Client: The target is a DUF1488 domain-containing protein from Methylobacterium.

Target sequence: MPMRLSGEEPRLDEGAAGCLTFTITDGHILVPCRVGHAALQDAFGPPGGNAMTIFRAHRDAVVDGAIRRYERSGAEGGVVTLTAADLTP

Starting binder: MSLIEMLDLGLKIVDKDKKEFKKLMYPLLEAAVLDVRMKIKKGRSKKDLDEIISAIANLENTYDEFLKTGKSKKVKKAIKNLKKVIKRIKN

Here is the predicted structure of the unmutated complex.
């Protein structure tokens, strides 16, 4: 099974302000992922835009970026942390 | 029911039946997100996408204020604005 978003909704990361969390899976392992509000705004816009709305609108691009980052570098510290550069091919 | 029809219904009921308005808003916001995803797939301009995303976010913010205050003025304006933006930026 190819890597894909696990579950339907990202969550606000209350412990790390300014981040959304989500999980990707190949049906075998679960890989937690994290993306900053600024990274979403920088990659997709609008500037200062609502991070959850941006994530939901660009869900496929964010998930594809997480998969690429994971396949390239694994999960450093157990979480794939995405930068704005990771969100575009 | 189309996104435009949901927006029009929201304007009609917000001051008449708060309970039905609240039931409508979650599906309405989901439909709005799906609309922008389709426009992303079709390659609409960044400027157009920014406008729609900003309008959705503003509707979410003003709806949160409506839930706290019971005042409908701002959420009605946000619905009207989202309708205008979506009609101007067609698929």
């Amino acid at each position: 099974m190819p890597m894909r978003l696990s579950g339907e909704e990202p969550r606000l990361d209350e412990g790390a302000a300014g981040c959304l969390t989500f999980t990707i899976t190949d049906g075998h392992i679960l890989v937690p992922c994290r993306v900053g509000h600024a990274a979403l705004q920088d990659a997709f816009g609008p500037p200062g835009g609502n991070a959850m709305t941006i994530f939901r609108a660009h869900r496929d691009a964010v998930v594809d970026g997480a998969i690429r980052r994971y396949e390239r570098s694994g999960a450093e510290g157990g979480v794939v942390t995405l930068t704005a550069a990771d969100l575009t091919p | 029911m189309s996104l435009i029809e949901m927006l029009d219904l929201g304007l009609k009921i917000v001051d008449k039946d708060k309970k039905e308005f609240k039931k409508l808003m979650y599906p309405l916001l989901e439909a709005a997100v799906l609309d922008v995803r389709m426009k992303i797939k079709k390659g609409r301009s960044k400027k157009d996408l920014d406008e729609i995303i900003s309008a959705i976010a503003n509707l979410e913010n003003t709806y949160d204020e409506f839930l706290k205050t019971g005042k409908s003025k701002k959420v009605k304006k946000a619905i009207k604005n989202l309708k205008k933006v979506i009609k101007r930026i067609k698929n």

Consultant: Every structure and outcome here is computed by prediction, not measured.

Client: Is the first candidate, p.Met38Lys in the binder, predicted to be better, worse or a tie?

Consultant: Better, so it becomes the parent, the design that later candidates build on and are compared with. Position 38, in the binder's second helix, has no lasting contact with the target as either methionine or lysine. A charged side chain may suit a solvent-facing site, but the contacts don't explain the gain.

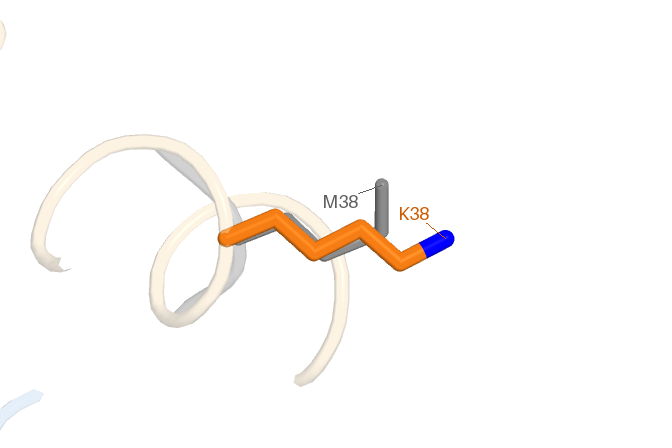
Position 38 in p.Met38Lys, with the old side chain gray and the new one orange; target residues, blue in these close-ups, are too distant to appear. Here and below, any dashes link polar atoms that lie close in one sampled model; the text goes by what most predictions agree on, which may be fewer bonds.

Client: Does predicted binding go up, down or stay flat with p.Glu30Asp?

Consultant: Down. Glu30, in the second helix, has no consistent partner on the target, while the shorter aspartate forms a salt bridge with the target's Arg56. That pairing evidently isn't enough, perhaps because aspartate is less comfortable in a helix. Glu30 stays.

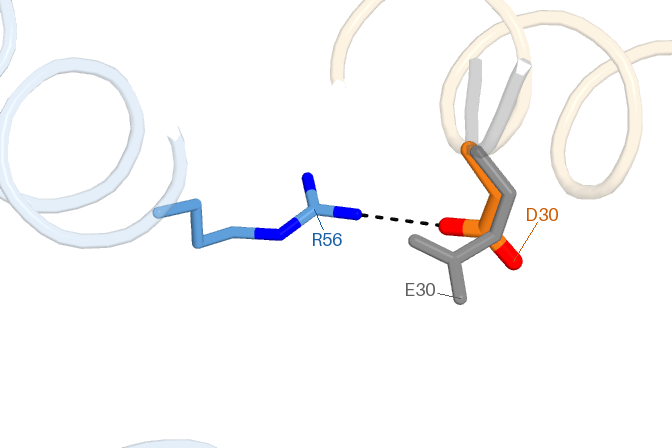
The p.Glu30Asp substitution beside the target's Arg56.

Client: Is p.Lys46Leu expected to retain less affinity than the parent?

Consultant: Yes, far less. Lys46, in the third helix, only grazes the target's Phe44 and Gly45, yet with leucine the complex can't be placed reliably. The charge may matter, though such light contact hardly accounts for the loss.

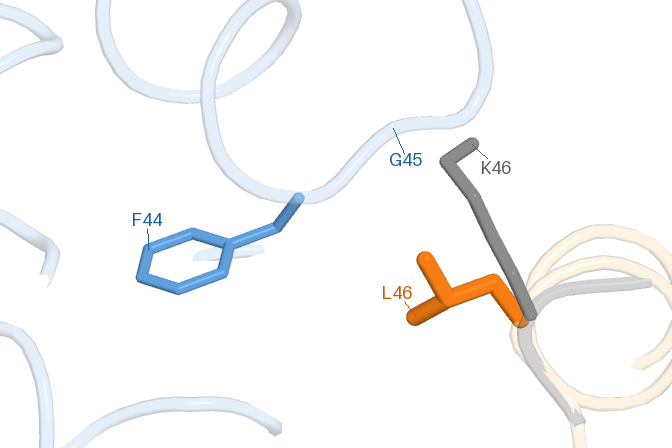
The p.Lys46Leu substitution near the target's Phe44 and Gly45.

Client: Where does the prediction rank p.Glu60Ile against the parent?

Consultant: Far below, with no trustworthy bound arrangement. From the third helix, Glu60 hydrogen-bonds to the target's Thr53 and forms a salt bridge with its Arg56. An isoleucine side chain can do neither, which probably explains the drop.

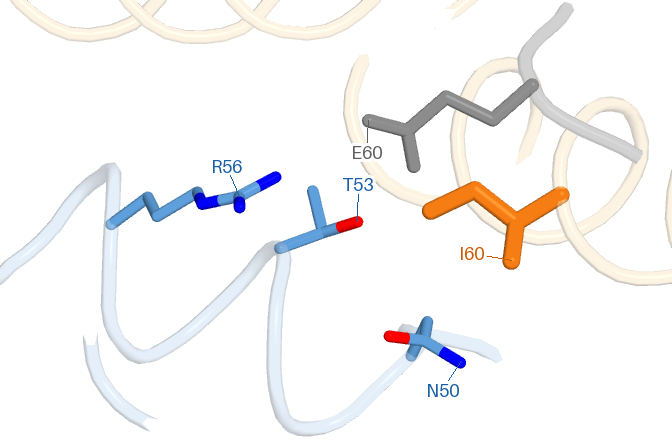
The p.Glu60Ile substitution with the target's Asn50, Thr53 and Arg56.

Client: What is the predicted consequence of p.Tyr26Phe?

Consultant: Decline, and a steep one. Tyr26, in the second helix, just brushes the target's Glu9. Phenylalanine lacks only the hydroxyl, yet leaves the binding geometry uncertain. That group may matter, but the faint contact doesn't show why.

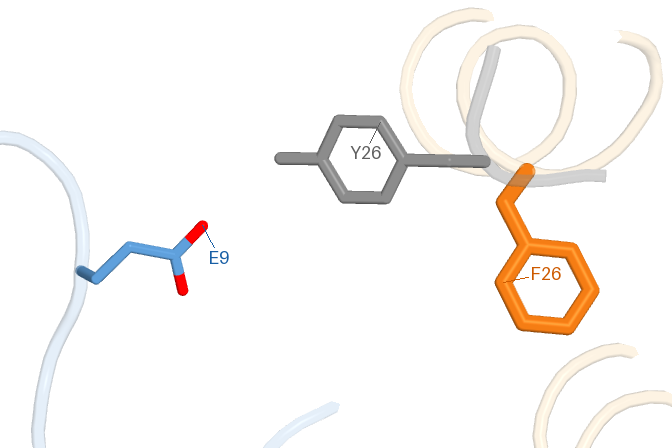
The p.Tyr26Phe variant laid onto the parent's pose, near the target's Glu9.

Client: Better, worse or a tie for p.Ile53Ala, as modelled?

Consultant: Much worse, and no convincing complex emerges. The binder's Ile53, in the third helix, rests against the target's Pro46, Thr53 and Ala57, spanning a loop and a helix. Alanine is probably too small to fill that largely nonpolar space.

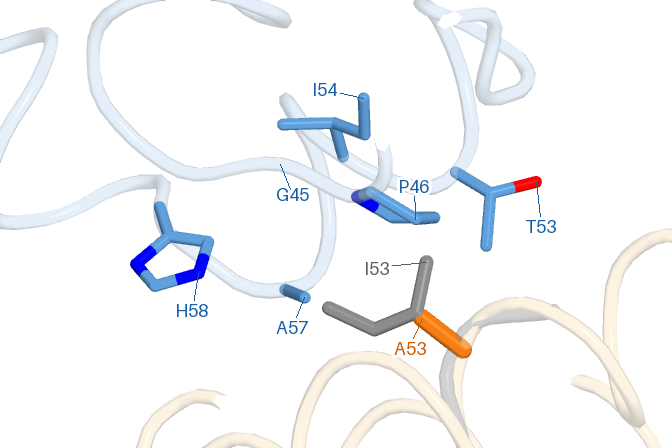
The p.Ile53Ala variant laid onto the parent's pose, with target residues including Pro46, Thr53 and Ala57.

Client: And computed binding after p.Asp50Gln: up, down or flat?

Consultant: About flat. Asp50, in the third helix, lies against the target's Pro46. Glutamine keeps that contact, reaches Gly45 and hydrogen-bonds to the backbone of Phe44, while the binder's Lys46 settles against Phe44. The additions bring no clear predicted benefit, so the parent stands.

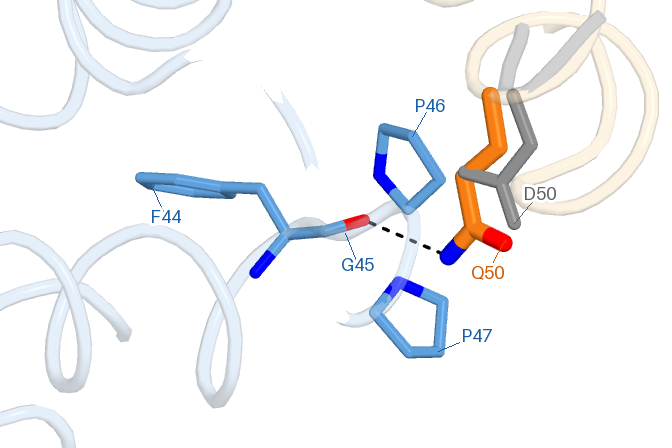
The p.Asp50Gln substitution beside the target's Phe44, Gly45, Pro46 and Pro47.

Client: Does p.Ile40His retain less predicted affinity than the parent?

Consultant: Yes, much less. Ile40, in the second helix, nestles against the target's Ala57 and His58. With histidine, the model finds no dependable fit. A flat, polar ring is presumably a poor replacement for a branched hydrocarbon on that patch.

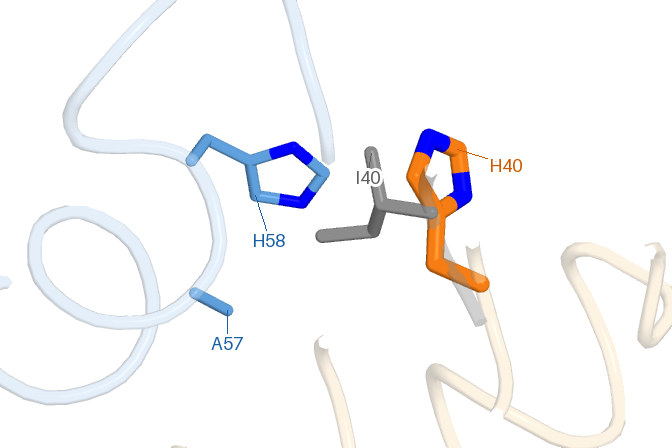
The p.Ile40His substitution against the target's Ala57 and His58.

Client: How should p.Lys46Gln rank against the parent in predicted binding?

Consultant: Far below. Where lysine skims the target's Phe44 and Gly45, glutamine makes a hydrogen bond to the Phe44 backbone, so the contacts don't explain the fall. Leucine and glutamine both remove a positive charge and shorten the side chain, suggesting that lysine's charge or reach matters.

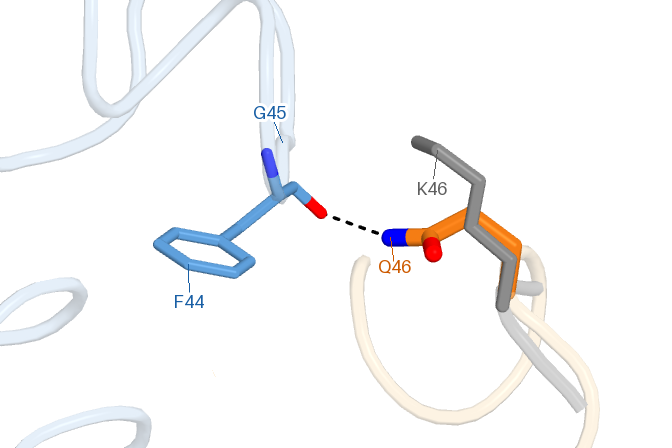
The p.Lys46Gln substitution near the target's Phe44 and Gly45.

Client: Give me a verdict on the modelled effect of p.Ile56Met.

Consultant: Decline, by a wide margin. Either side chain at this third-helix position leans on the target's Thr53, but with methionine the binder's Glu60 loses its salt bridge to the target's Arg56. The longer, more flexible residue may disturb that neighboring pair, which would fit the result of replacing Glu60 itself.

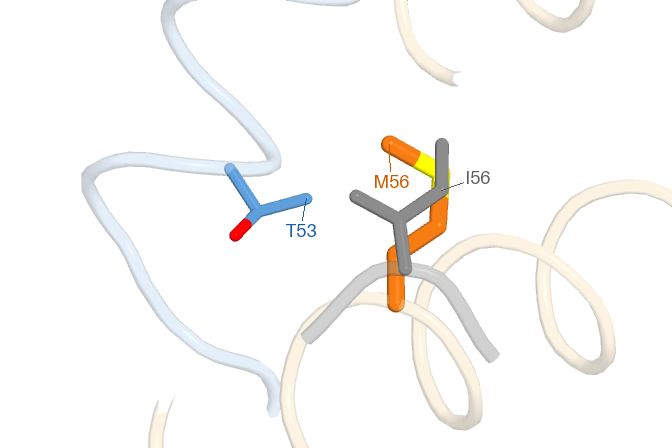
The p.Ile56Met substitution against the target's Thr53.

Client: Which tag does the prediction give p.Tyr26Leu: better, worse or tie?

Consultant: Worse. Leucine gives up tyrosine's slight touch on the target's Glu9, and the binder's Arg37 no longer lies against the target's Arg59. Both replacements at position 26 lack the hydroxyl, which hints at a role for it, although it is unclear why leucine costs less than phenylalanine.

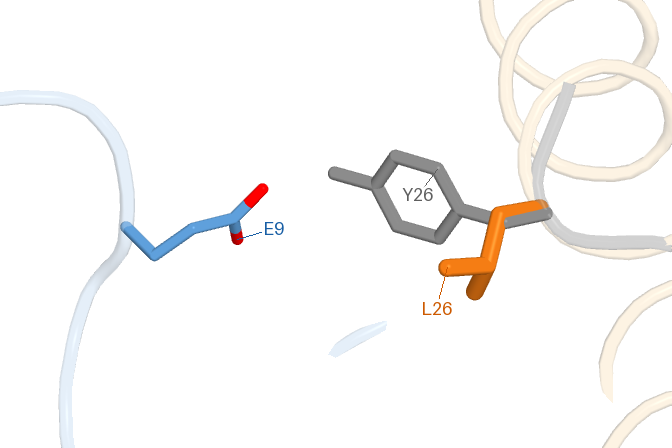
The p.Tyr26Leu substitution near the target's Glu9.

Client: Up, down or flat: expected binding after p.Asp50Leu?

Consultant: Sharply down. Aspartate sits against the target's Pro46, whereas leucine yields no reliable docking. Since glutamine is tolerated, losing the negative charge is unlikely to be the whole cause. This loop may prefer a side chain capable of hydrogen bonding.

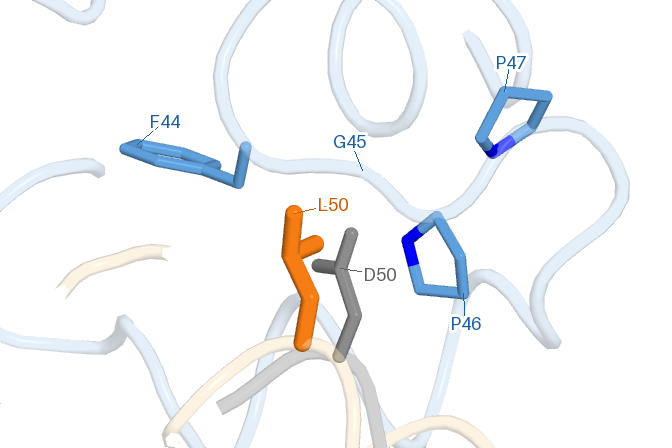
The p.Asp50Leu substitution with the target's Phe44, Gly45, Pro46 and Pro47.

Client: Would p.Val36Ala retain less affinity than the parent, going by the model?

Consultant: No, it is predicted to hold more, and it becomes the parent, keeping Lys38. Val36, in the second helix, presses on the target's Ala57, which alanine only just reaches. Less bulk may let the surrounding residues seat better, and alanine also favors helices more than valine does.

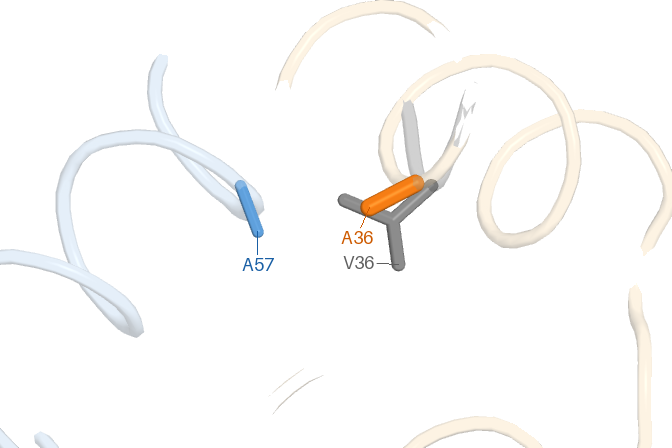
The p.Val36Ala substitution opposite the target's Ala57.

Client: Where does p.Ile52Val fall against this parent in computed binding?

Consultant: Roughly level. Neither residue at this third-helix position keeps in contact with the target, so trimming one carbon plausibly changes little. Ile52 remains.

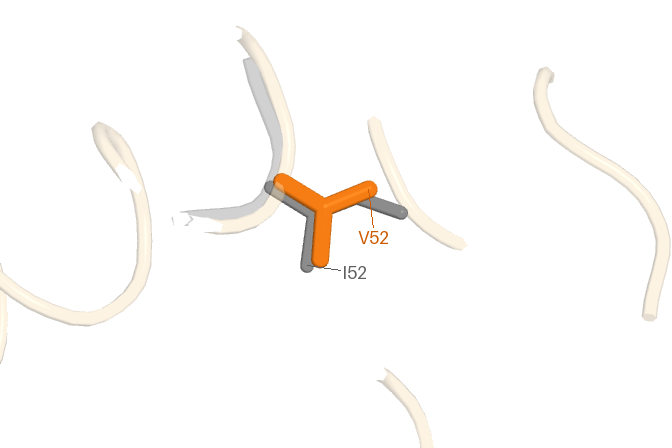
The p.Ile52Val substitution, with no target residue near enough to draw.

Client: A verdict on the expected consequence of p.Val33Phe?

Consultant: Decline. Val33, in the second helix, lies along the target's Arg56. Phenylalanine keeps that contact and extends to the target's Thr53, but the binder's Ala57 comes away from the target's Asn50. The ring may wedge the surfaces apart, so valine stays.

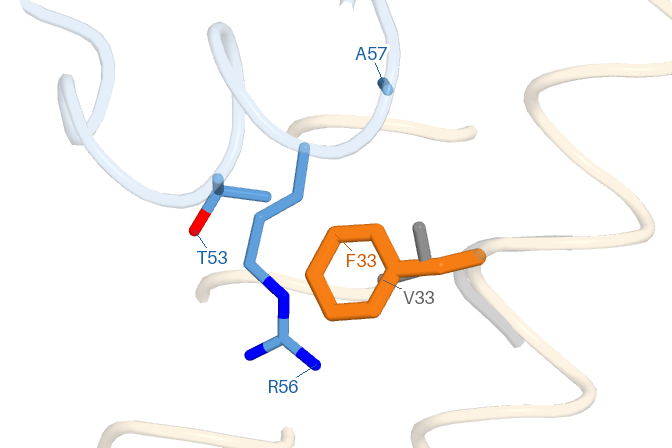
The p.Val33Phe substitution with the target's Thr53, Arg56 and Ala57.

Client: Is p.Asp50Trp predicted to be better, worse or a tie?

Consultant: Better, and it joins Ala36 and Lys38 in the parent. Aspartate meets only the target's Pro46, while tryptophan covers Gly45, Pro46 and Pro47 and hydrogen-bonds to the Phe44 backbone. Aromatic rings stack well on prolines. Glutamine, tried before Ala36 was present, also bonds to that backbone but only ties, and leucine's side chain cannot hydrogen-bond. I infer that the loop rewards a broad surface combined with a polar group.

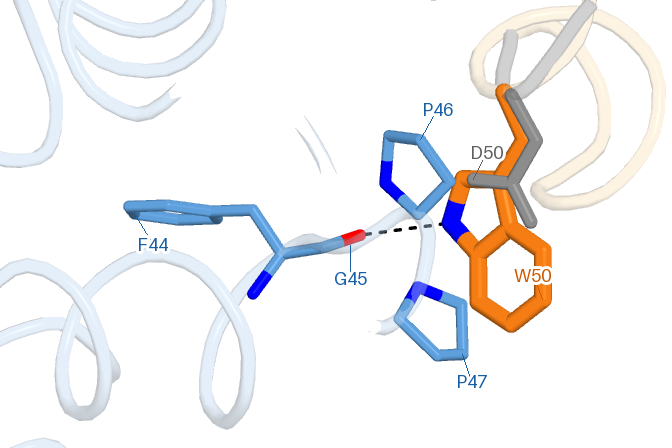
The p.Asp50Trp substitution against the target's Phe44, Gly45, Pro46 and Pro47.

Client: Does modelled binding go up, down or stay flat with p.Ile53Thr?

Consultant: Far down, with no credible bound structure. In this parent, the binder's Ile53 contacts the target's Pro46, Thr53, Ile54 and Ala57. Threonine keeps the branching but is smaller and polar. Together with the alanine result, this suggests the site needs isoleucine's nonpolar bulk.

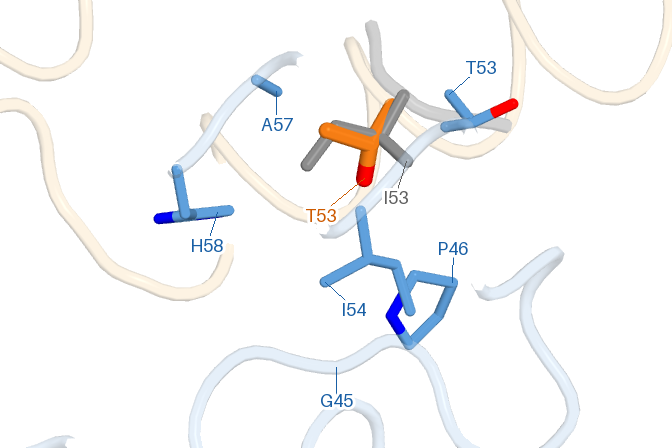
The p.Ile53Thr substitution with target residues including Pro46, Thr53, Ile54 and Ala57.

Client: Which design comes out best overall?

Consultant: The one carrying p.Val36Ala, p.Met38Lys and p.Asp50Trp. It is predicted to bind far better than the starting design, with a confidently modelled interface.

Final binder: MSLIEMLDLGLKIVDKDKKEFKKLMYPLLEAAVLDARKKIKKGRSKKDLWEIISAIANLENTYDEFLKTGKSKKVKKAIKNLKKVIKRIKN

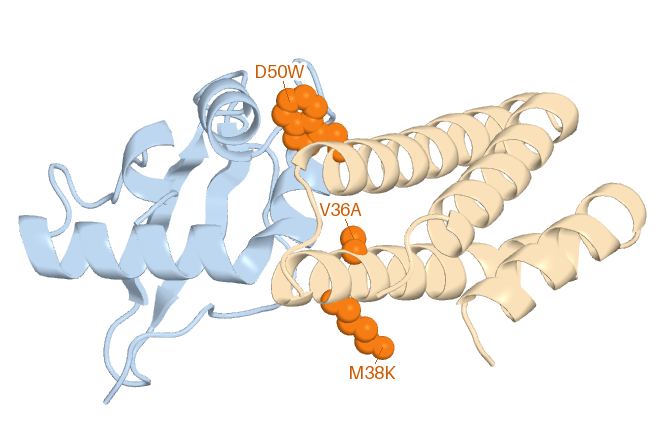
The whole final complex, with the target pale blue, the binder pale orange and the side chains that differ from the start as orange spheres.

Client: So what does this target want from a binder?

Consultant: The predictions favor two helices covering the target's Phe44 to Pro47 stretch and its helical face from Thr53 to Arg59. On the binder, they favor tryptophan at 50 over the prolines, and isoleucines at 40, 53 and 56 against the target's helix. Compact residues do best at 33 and 36, valine and alanine respectively.

The binder's Arg37 hydrogen-bonds to the backbone of the target's Arg56, despite the like charge of the target's Arg59 nearby, and the binder's Ala57 meets the target's Asn50 and Thr53. Neither binder position is varied here, so their preferences are unknown.

The predictions also favor keeping the binder's Tyr26, Glu30, Lys38, Lys46 and Glu60, although none is a main contact in the final complex. They argue against shrinking Ile53, putting histidine at 40 or leucine at 50, and adding bulk at 33 or length at 56. A new hydrogen bond or salt bridge is not enough by itself to improve predicted binding.